Side-chain swaps in a minibinder against S-adenosylmethionine decarboxylase proenzyme

The starting design was a 92-residue minibinder set against the beta sheet of S-adenosylmethionine decarboxylase proenzyme from an unclassified Armatimonadota organism. All structures and binding effects here were predicted by computation, and none was measured at the bench.

Target sequence: MGSHLLVELYGCDGRSLEQEAFVRDAMVEAAKRSNASVVTDSFHEFKPYGVSGAVIIQESHFTIHTWPEHGYAAIDLFYCSSTVAVDEAVRTLQQRFGAARTSYLLVRRGLQGEVER

Starting binder: GKKSRAVLSAERVADFLFPDEDEEESEELRKAVKKAVEESQDKLEKEAIENINKEPKGIEKASIPIDIDVDGNKIEIKNSLTISKEKVDENQ

The predicted pose of the binder on its target:
Amino acid sequence: MGSHLLVELYGCDGRSLEQEAFVRDAMVEAAKRSNASVVTDSFHEFKPYGVSGAVIIQESHFTIHTWPEHGYAAIDLFYCSSTVAVDEAVRTLQQRFGAARTSYLLVRRGLQGEVER
Amino acid sequence: GKKSRAVLSAERVADFLFPDEDEEESEELRKAVKKAVEESQDKLEKEAIENINKEPKGIEKASIPIDIDVDGNKIEIKNSLTISKEKVDENQ
């Protein structure tokens, strides 16, 4: 049974959000601090601004899209295990990007025997 | 014009829950979800700002549950906001 946490970071340091290497390192660190087992990652820097990427973990995956010009990042944390410390992942990302505000929504559907897709 | 933070969050949640735009069947539920998330974000923001000045650690975390039921389709959302006092003051 999986969980999906939608994370939005606001008021971020724009320079950190435009640098692929910084974004990759922050996302991988967040996965590791959440007790997830990192398998691989893939990140891409876009013109004129922005980074998109994913960290594949054995339990699922984390993704990010950034808008450095707005100091904004949209992050999705998919995970299945209760051993994933998702709050630590969020705290890591908030700190690494210098977010002034972090909004996150844990979404679940009715579980009368099945998760809708 | 730029969309507010609450509108952006609501659109992301709706796009996740209703990705295929199975238009008529999910339209009412999509609207209910967007409205509930938008209203919840505004309420959380006010509560978090009011409480952060009282928080000794300079970090405030507030959460509101959102329960949506449209014609037996149930969706549960836990909406959370974290504000850092140091970053809020610096960005003001």

The binder's second strand ran antiparallel to the target's A100 to G110 stretch, paired through backbone hydrogen bonds. Its first helix lay across the sheet, where binder R12 formed salt bridges with target E8 and D76, and binder V13, F16 and L17 covered a largely hydrophobic patch around target H4, L6, L105 and V107. The second helix reached target R101, S103 and L105.

Step 1. Following L8A and R12H, the binder was predicted to bind more weakly than the starting design. In the first helix, L8 had only grazed target E8, whereas R12 had bridged to target E8 and D76 and hydrogen-bonded to the backbone of V7 and I75. The variant could not be placed reliably. Histidine is shorter than arginine and mostly neutral, making R12H the likelier cause, though the swaps were not separated. Neither was kept.

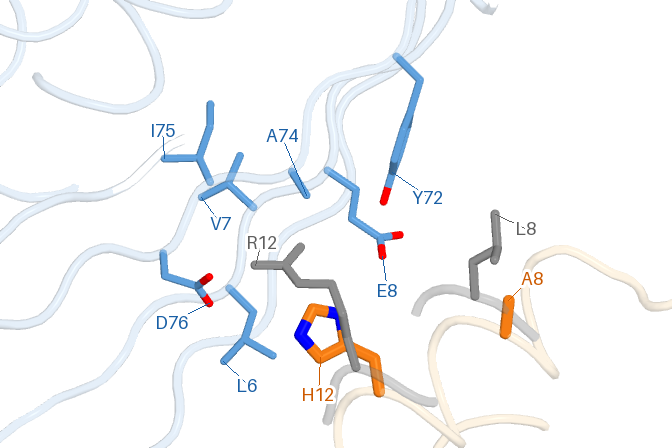
Binder swaps R12H and L8A, with old side chains in gray, new ones in orange, and target residues including L6, E8 and D76 in blue. Each close-up shows one of several predicted models, with close polar atoms joined by dashes; only those that persist from model to model count as bonds in the text.

Step 2. There was reason to expect that K78L made binding weaker. K78, in the binder's second strand, had paired with target L106 through its backbone alone. Leucine can do the same, and the variant gave no trustworthy pose to inspect, so the contacts did not explain the drop. The starting design remained the running best.

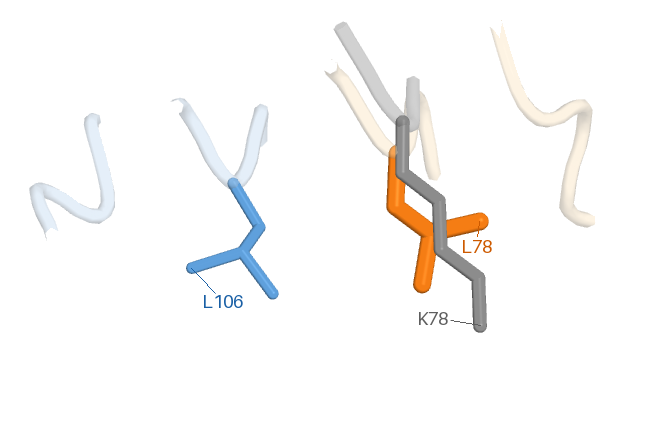
Binder swap K78L beside target L106.

Step 3. The complex bearing F18M and S80G was likely far looser than with the running best. Binder F18 sat in a loop without lasting target contact, while S80 paired with target Y104 and rested against it. The variant's placement was uncertain. Glycine may have made the pairing strand too flexible, or losing F18 may have unsettled the binder's own fold. Both swaps were dropped.

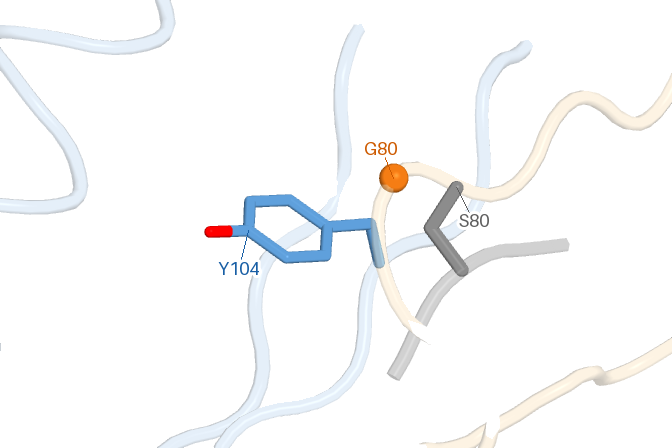
Binder swap S80G beside target Y104.

Step 4. The call for K78L with T82I was that predicted binding went up. These strand positions kept their backbone bonds to target L106 and T102, and I82 added packing against target Y104. Isoleucine suits a beta strand and offers an aromatic ring more nonpolar surface than threonine does. Since K78L alone had fared worse, T82I probably supplied the gain. Both were carried forward.

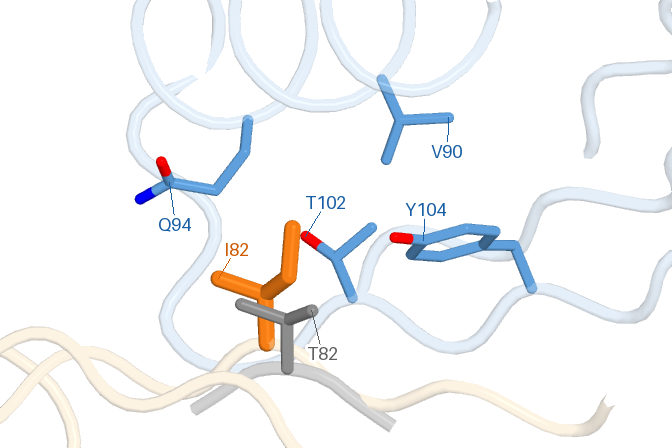
Binder swap T82I with target V90, Q94, T102 and Y104.

Step 5. With L17W and K61N applied, modelled binding was roughly maintained. At the end of the first helix, W17 gave up the leucine's contact with target V107, stayed against R109, and gained packing and a hydrogen bond with H4. In the first strand, N61 lost the lysine's salt bridge to target D87 and its hydrogen bond to Y104. Hydrogen bonds from binder R12 to target V7 and binder Q41 to target S103 also disappeared. Gains and losses may have cancelled, and the running best stood.

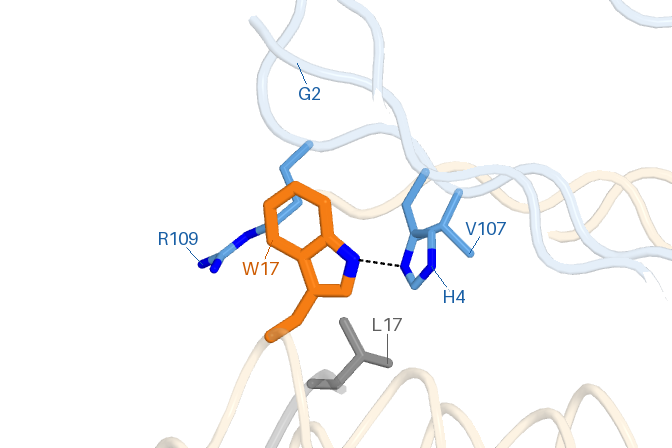
Binder swap L17W with target H4, V107 and R109.

Step 6. S9L was annotated as affinity-enhancing in the prediction. The serine, in the first helix, had hydrogen-bonded to target E8. Leucine lost that bond but lay against both E8 and target L105. Covering nonpolar sheet surface was apparently worth more than a small polar contact that water could replace. The swap joined the running best.

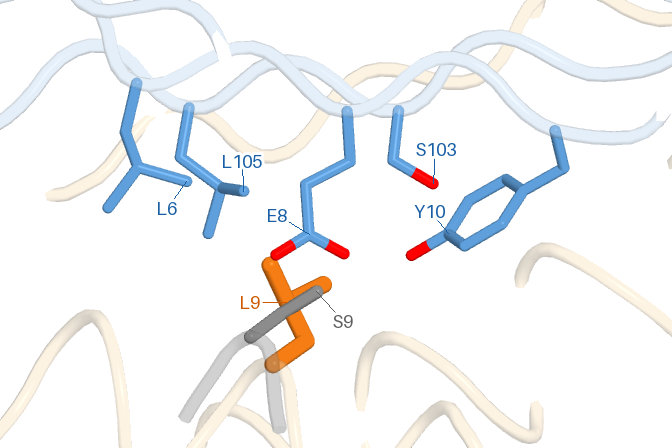
Binder swap S9L with target L6, E8, Y10, S103 and L105.

Step 7. Following S84T and K87W, the binder was predicted to bind more strongly. At the end of the pairing strand, T84 kept its backbone bond to target A100 and added packing and further hydrogen bonding there. In the third helix, K87 had touched target G98 and A100, while W87 lay against A100 and R101. An indole offers a broad face for an arginine to rest on, although this step could not divide the credit. Binder L81 also gained contact with target R101, and both swaps were kept.

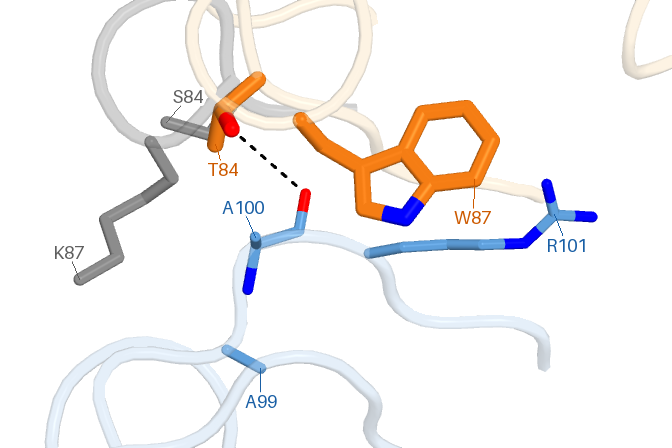
Binder swaps K87W and S84T near target A99, A100 and R101, with the old binder superimposed on the new pose.

Step 8. L9M together with F16L was expected to make binding stronger. In the first helix, M9 retained target E8 and L105 and also reached S103. L16 kept target H4 and exchanged target F78 for L6 and V107. A flexible methionine and a smaller leucine may have let the helix fit the sheet more closely, but neither was tested alone. Both were carried forward, despite the loss of binder R12's contact with target A74 and binder K61's hydrogen bond to target Y104.

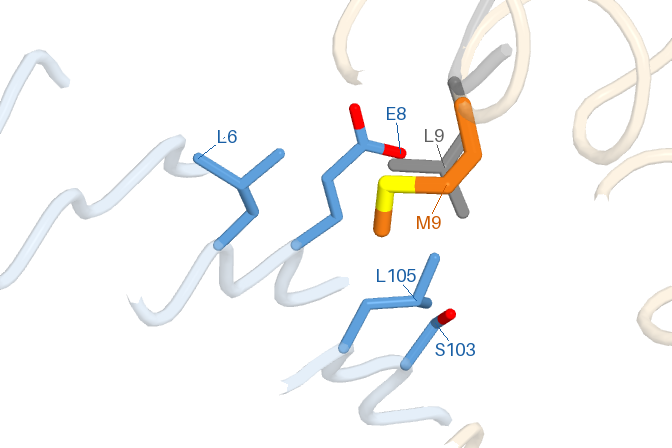
Binder swap L9M with target L6, E8, S103 and L105.

Step 9. The modelled complex bearing I59A and W87T was far looser than with the running best. I59, in the first strand, had only brushed target Q94, and alanine made no lasting contact. W87 had been lying across target Y10, A100 and R101, whereas threonine reached only A100, with a hydrogen bond to its backbone. Losing the broad aromatic surface seemed the likelier cause, though I59A could have affected the fold. The pair was discarded.

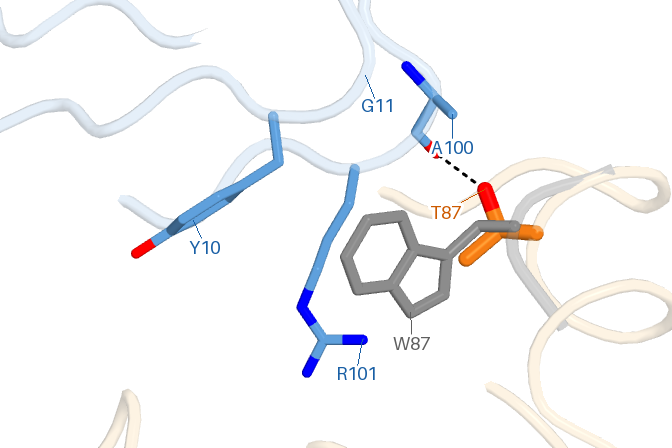
Binder swap W87T with target Y10, G11, A100 and R101.

Step 10. For R12F, the computed call was that binding went down. Phenylalanine still touched target L6 from the first helix, but the salt bridges to target E8 and D76 vanished, as did the hydrogen bonds to the backbone of V7 and I75. This single swap suggested that bulk could not stand in for arginine's charged, hydrogen-donating tip at this acidic spot. R12 stayed.

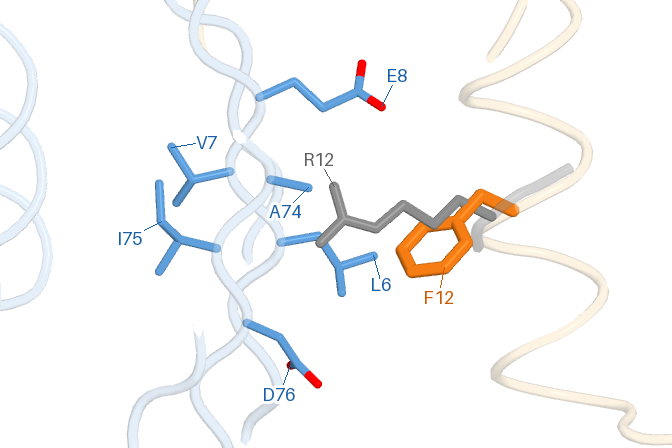
Binder swap R12F with target L6, V7, E8, I75 and D76.

Step 11. With M9T and W87K applied, binding was predicted to be greatly reduced. T9 touched and hydrogen-bonded to target E8 but fell short of S103 and L105. K87 held no stable contact where tryptophan had covered target Y10, A100 and R101. Both helix positions had returned to something like their starting chemistry, and the lost packing at either could have contributed. Neither swap was retained.

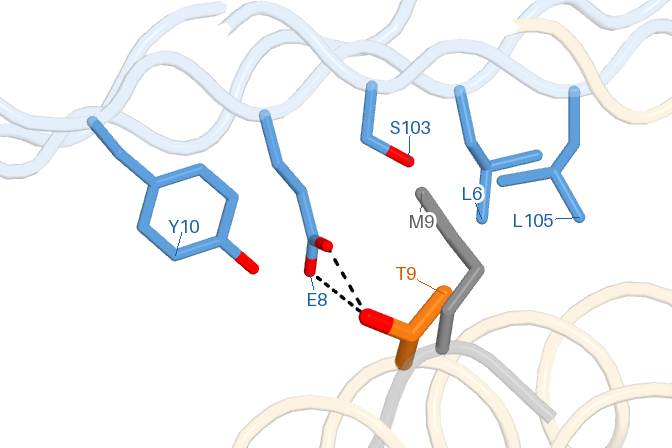
Binder swap M9T with target E8, S103 and L105 among the residues drawn.

Step 12. The predicted annotation for L78F with L81K was strongly affinity-reducing. Both lay in the pairing strand, where L78 had backbone-bonded to target L106 and L81 had leaned on target R101 and S103. No dependable pose emerged. A lysine beside R101 could have brought charge repulsion, but a poor fit for the phenylalanine could not be excluded. The running best was unchanged.

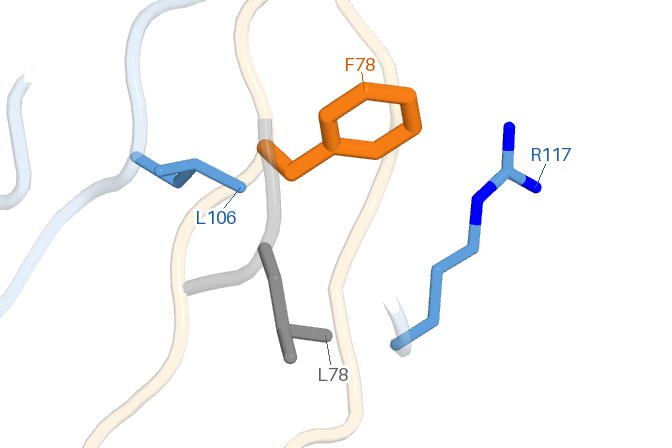
Binder swap L78F with target L106 and R117.

Step 13. Following M9W and E45W, the binder was computed to bind far more weakly. W9 touched more of the target than methionine had, adding L6 and Y104, yet binder R12 lost its salt bridge to target D76 and binder L16 came off target V107. In the second helix, W45 only skimmed target R101, where glutamate had formed a salt bridge. The large ring at position 9 may have displaced its helix, and the lost charge pair may have added to the cost. Both swaps were rejected.

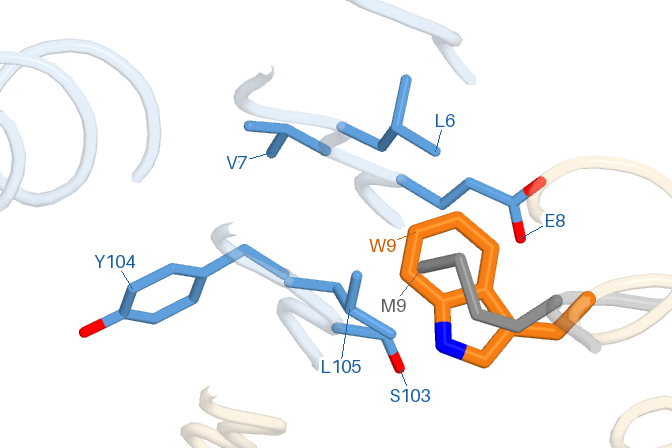
Binder swap M9W with target L6, E8, S103, Y104 and L105.

Step 14. There was reason to expect that I77L with S80E made binding much weaker. L77 touched target L105 and V107, as isoleucine had. E80 kept its pairing with target Y104 and even added a hydrogen bond, but it put a negative charge near target D87. Along the same strand, binder E76 lost its backbone bond to target R108. Repulsion was a plausible cause, as was leucine's weaker preference for strands. Neither swap was kept.

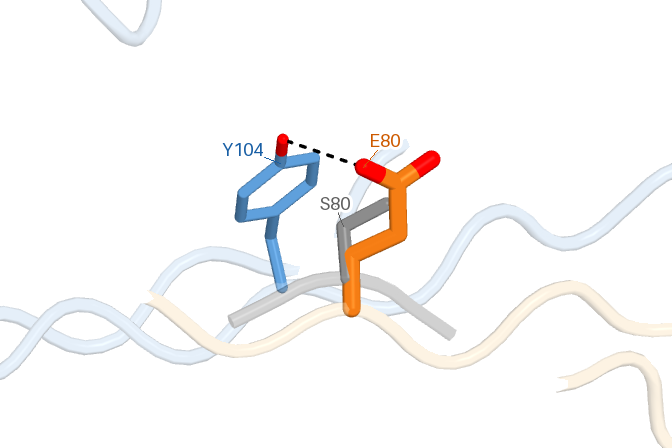
Binder swap S80E beside target Y104.

Step 15. The predicted complex bearing R12V was looser than with the running best. Valine scarcely reached target L6 and made none of the arginine's polar contacts with target V7, E8, I75 and D76. Together with the histidine and phenylalanine variants, this pointed to a need for both length and positive charge at this helix position. Arginine was again retained.

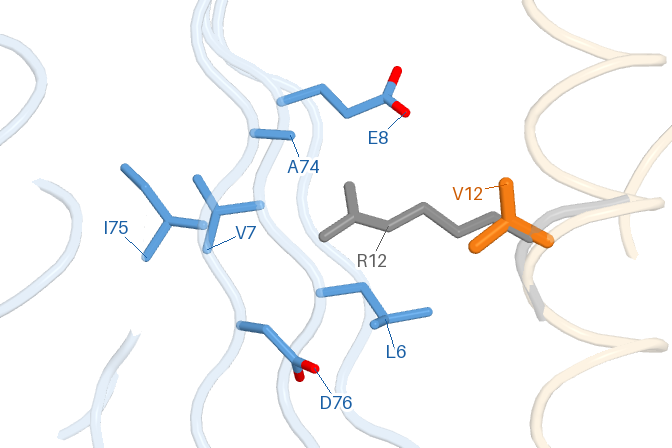
Binder swap R12V with target L6, V7, E8, I75 and D76.

Step 16. The call for R5K with K61S was that predicted binding stayed about flat. In the first helix, K5 rested against target Y10 and R101 as arginine had, so either long side chain seemed adequate. S61 lost the salt bridge to target D87 with no evident net cost. The pair was not carried forward.

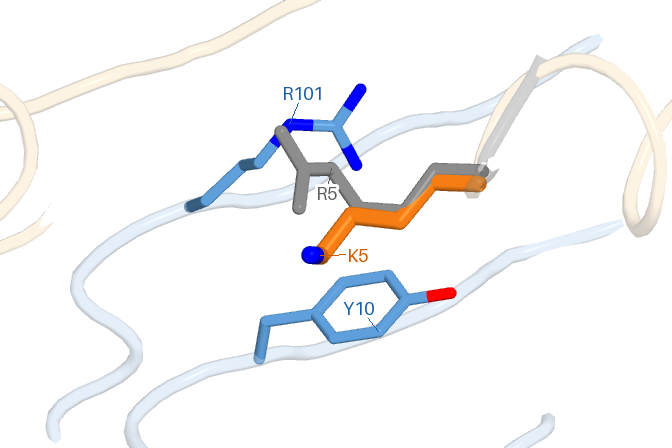
Binder swap R5K with target Y10 and R101.

Step 17. With K61I applied, binding was expected to be more or less maintained. The first strand again lost its salt bridge to target D87, and I61 found no steady partner, while binder I82 picked up contact with target T102. This single swap suggested that the bridge contributed little, as is common for charge pairs open to water. The running best kept K61.

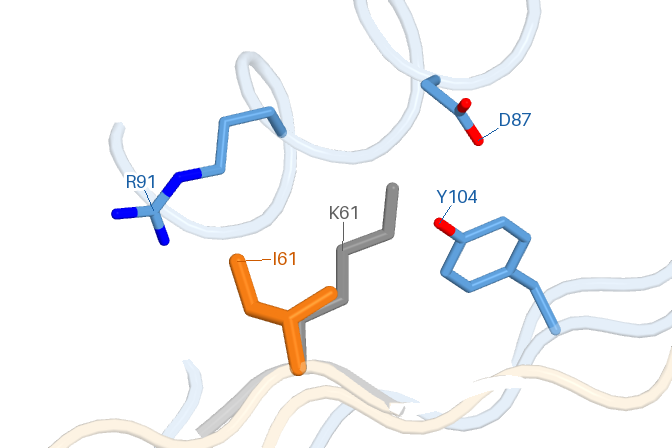
Binder swap K61I with target D87, R91 and Y104.

Step 18. M9Y with E76D was annotated as affinity-reducing in the prediction. Y9 touched target E8, S103 and L105 just as methionine had, but binder R12 lost its hold on target L6, V7 and D76. On the pairing strand, the binder's new D76 kept the backbone bond to target R108 and no longer sat close to the like charge of target E114. As with tryptophan, an aromatic ring at position 9 may have crowded R12, though neither ring was tested alone. Both swaps were dropped.

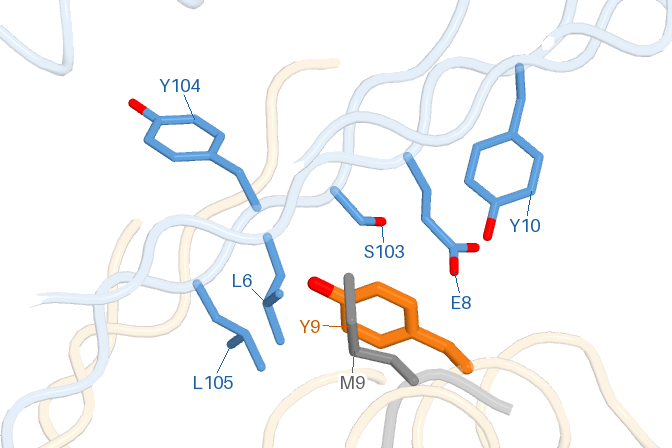
Binder swap M9Y with target L6, E8, Y10, S103, Y104 and L105.

Step 19. Following I77T, the binder was predicted to bind far more weakly. From the pairing strand, I77 had nestled against target L105 and V107, and the variant could not be positioned with any certainty. Threonine preserves beta branching but is smaller and carries a hydroxyl, so the loss probably reflected this patch's need for a nonpolar partner. I77 stayed.

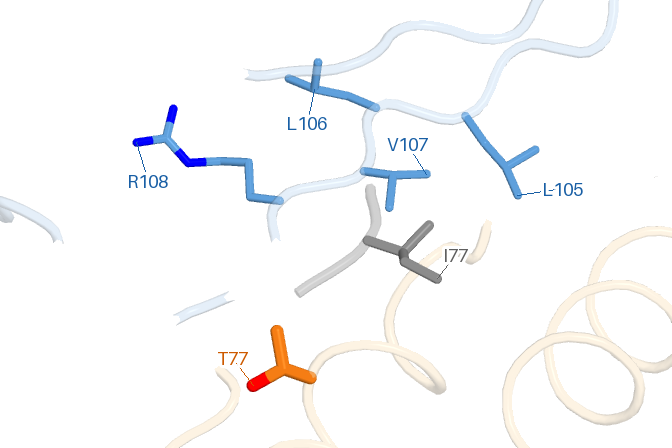
Binder swap I77T near target L105, L106, V107 and R108, with the variant superimposed on the earlier design's pose.

The best design overall came from step 8. It carried S9M, F16L, K78L, T82I, S84T and K87W relative to the start, was predicted to bind far better, and had a confidently modelled interface.

Final binder: GKKSRAVLMAERVADLLFPDEDEEESEELRKAVKKAVEESQDKLEKEAIENINKEPKGIEKASIPIDIDVDGNKIEILNSLIITKEWVDENQ

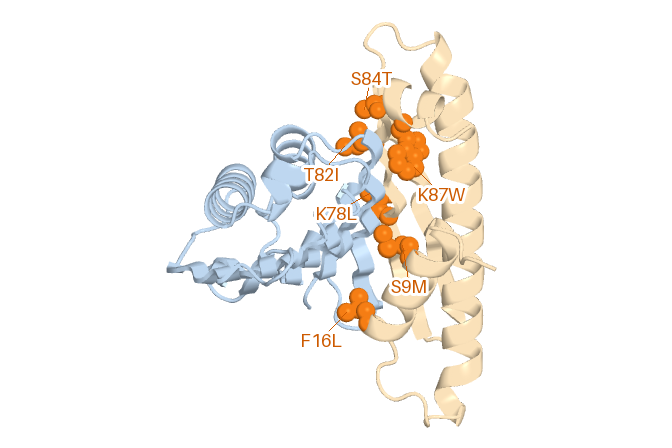
The whole final complex, with the target in pale blue, the binder in pale orange, and side chains that differ from the start as orange spheres.

Against this target, the predictions favored a binder strand paired along target A100 to G110, with a helix covering the adjacent sheet face. On the binder's strand, they favored isoleucine at 77 against target L105 and V107, and isoleucine at 82 against target Y104. On the helix, they favored arginine at 12 for target E8 and D76, and a medium-sized nonpolar residue at 9, with M9 plus L16 faring best. Binder W87 with T84 suited the site around target Y10, A100 and R101. Binder position 61 was tolerant, and position 5 accepted lysine.

The clearest things to avoid were a small polar residue at binder position 77 and the loss of R12, and K78L was disfavored when made alone. Evidence from paired swaps, which was less certain, also argued against aromatic or small polar residues at 9, glycine or glutamate at 80, lysine at 81, and giving up E45 or W87. Extra contacts did not by themselves improve predicted binding, and variants that added them while disturbing the strand pairing or R12's salt bridges fared worse.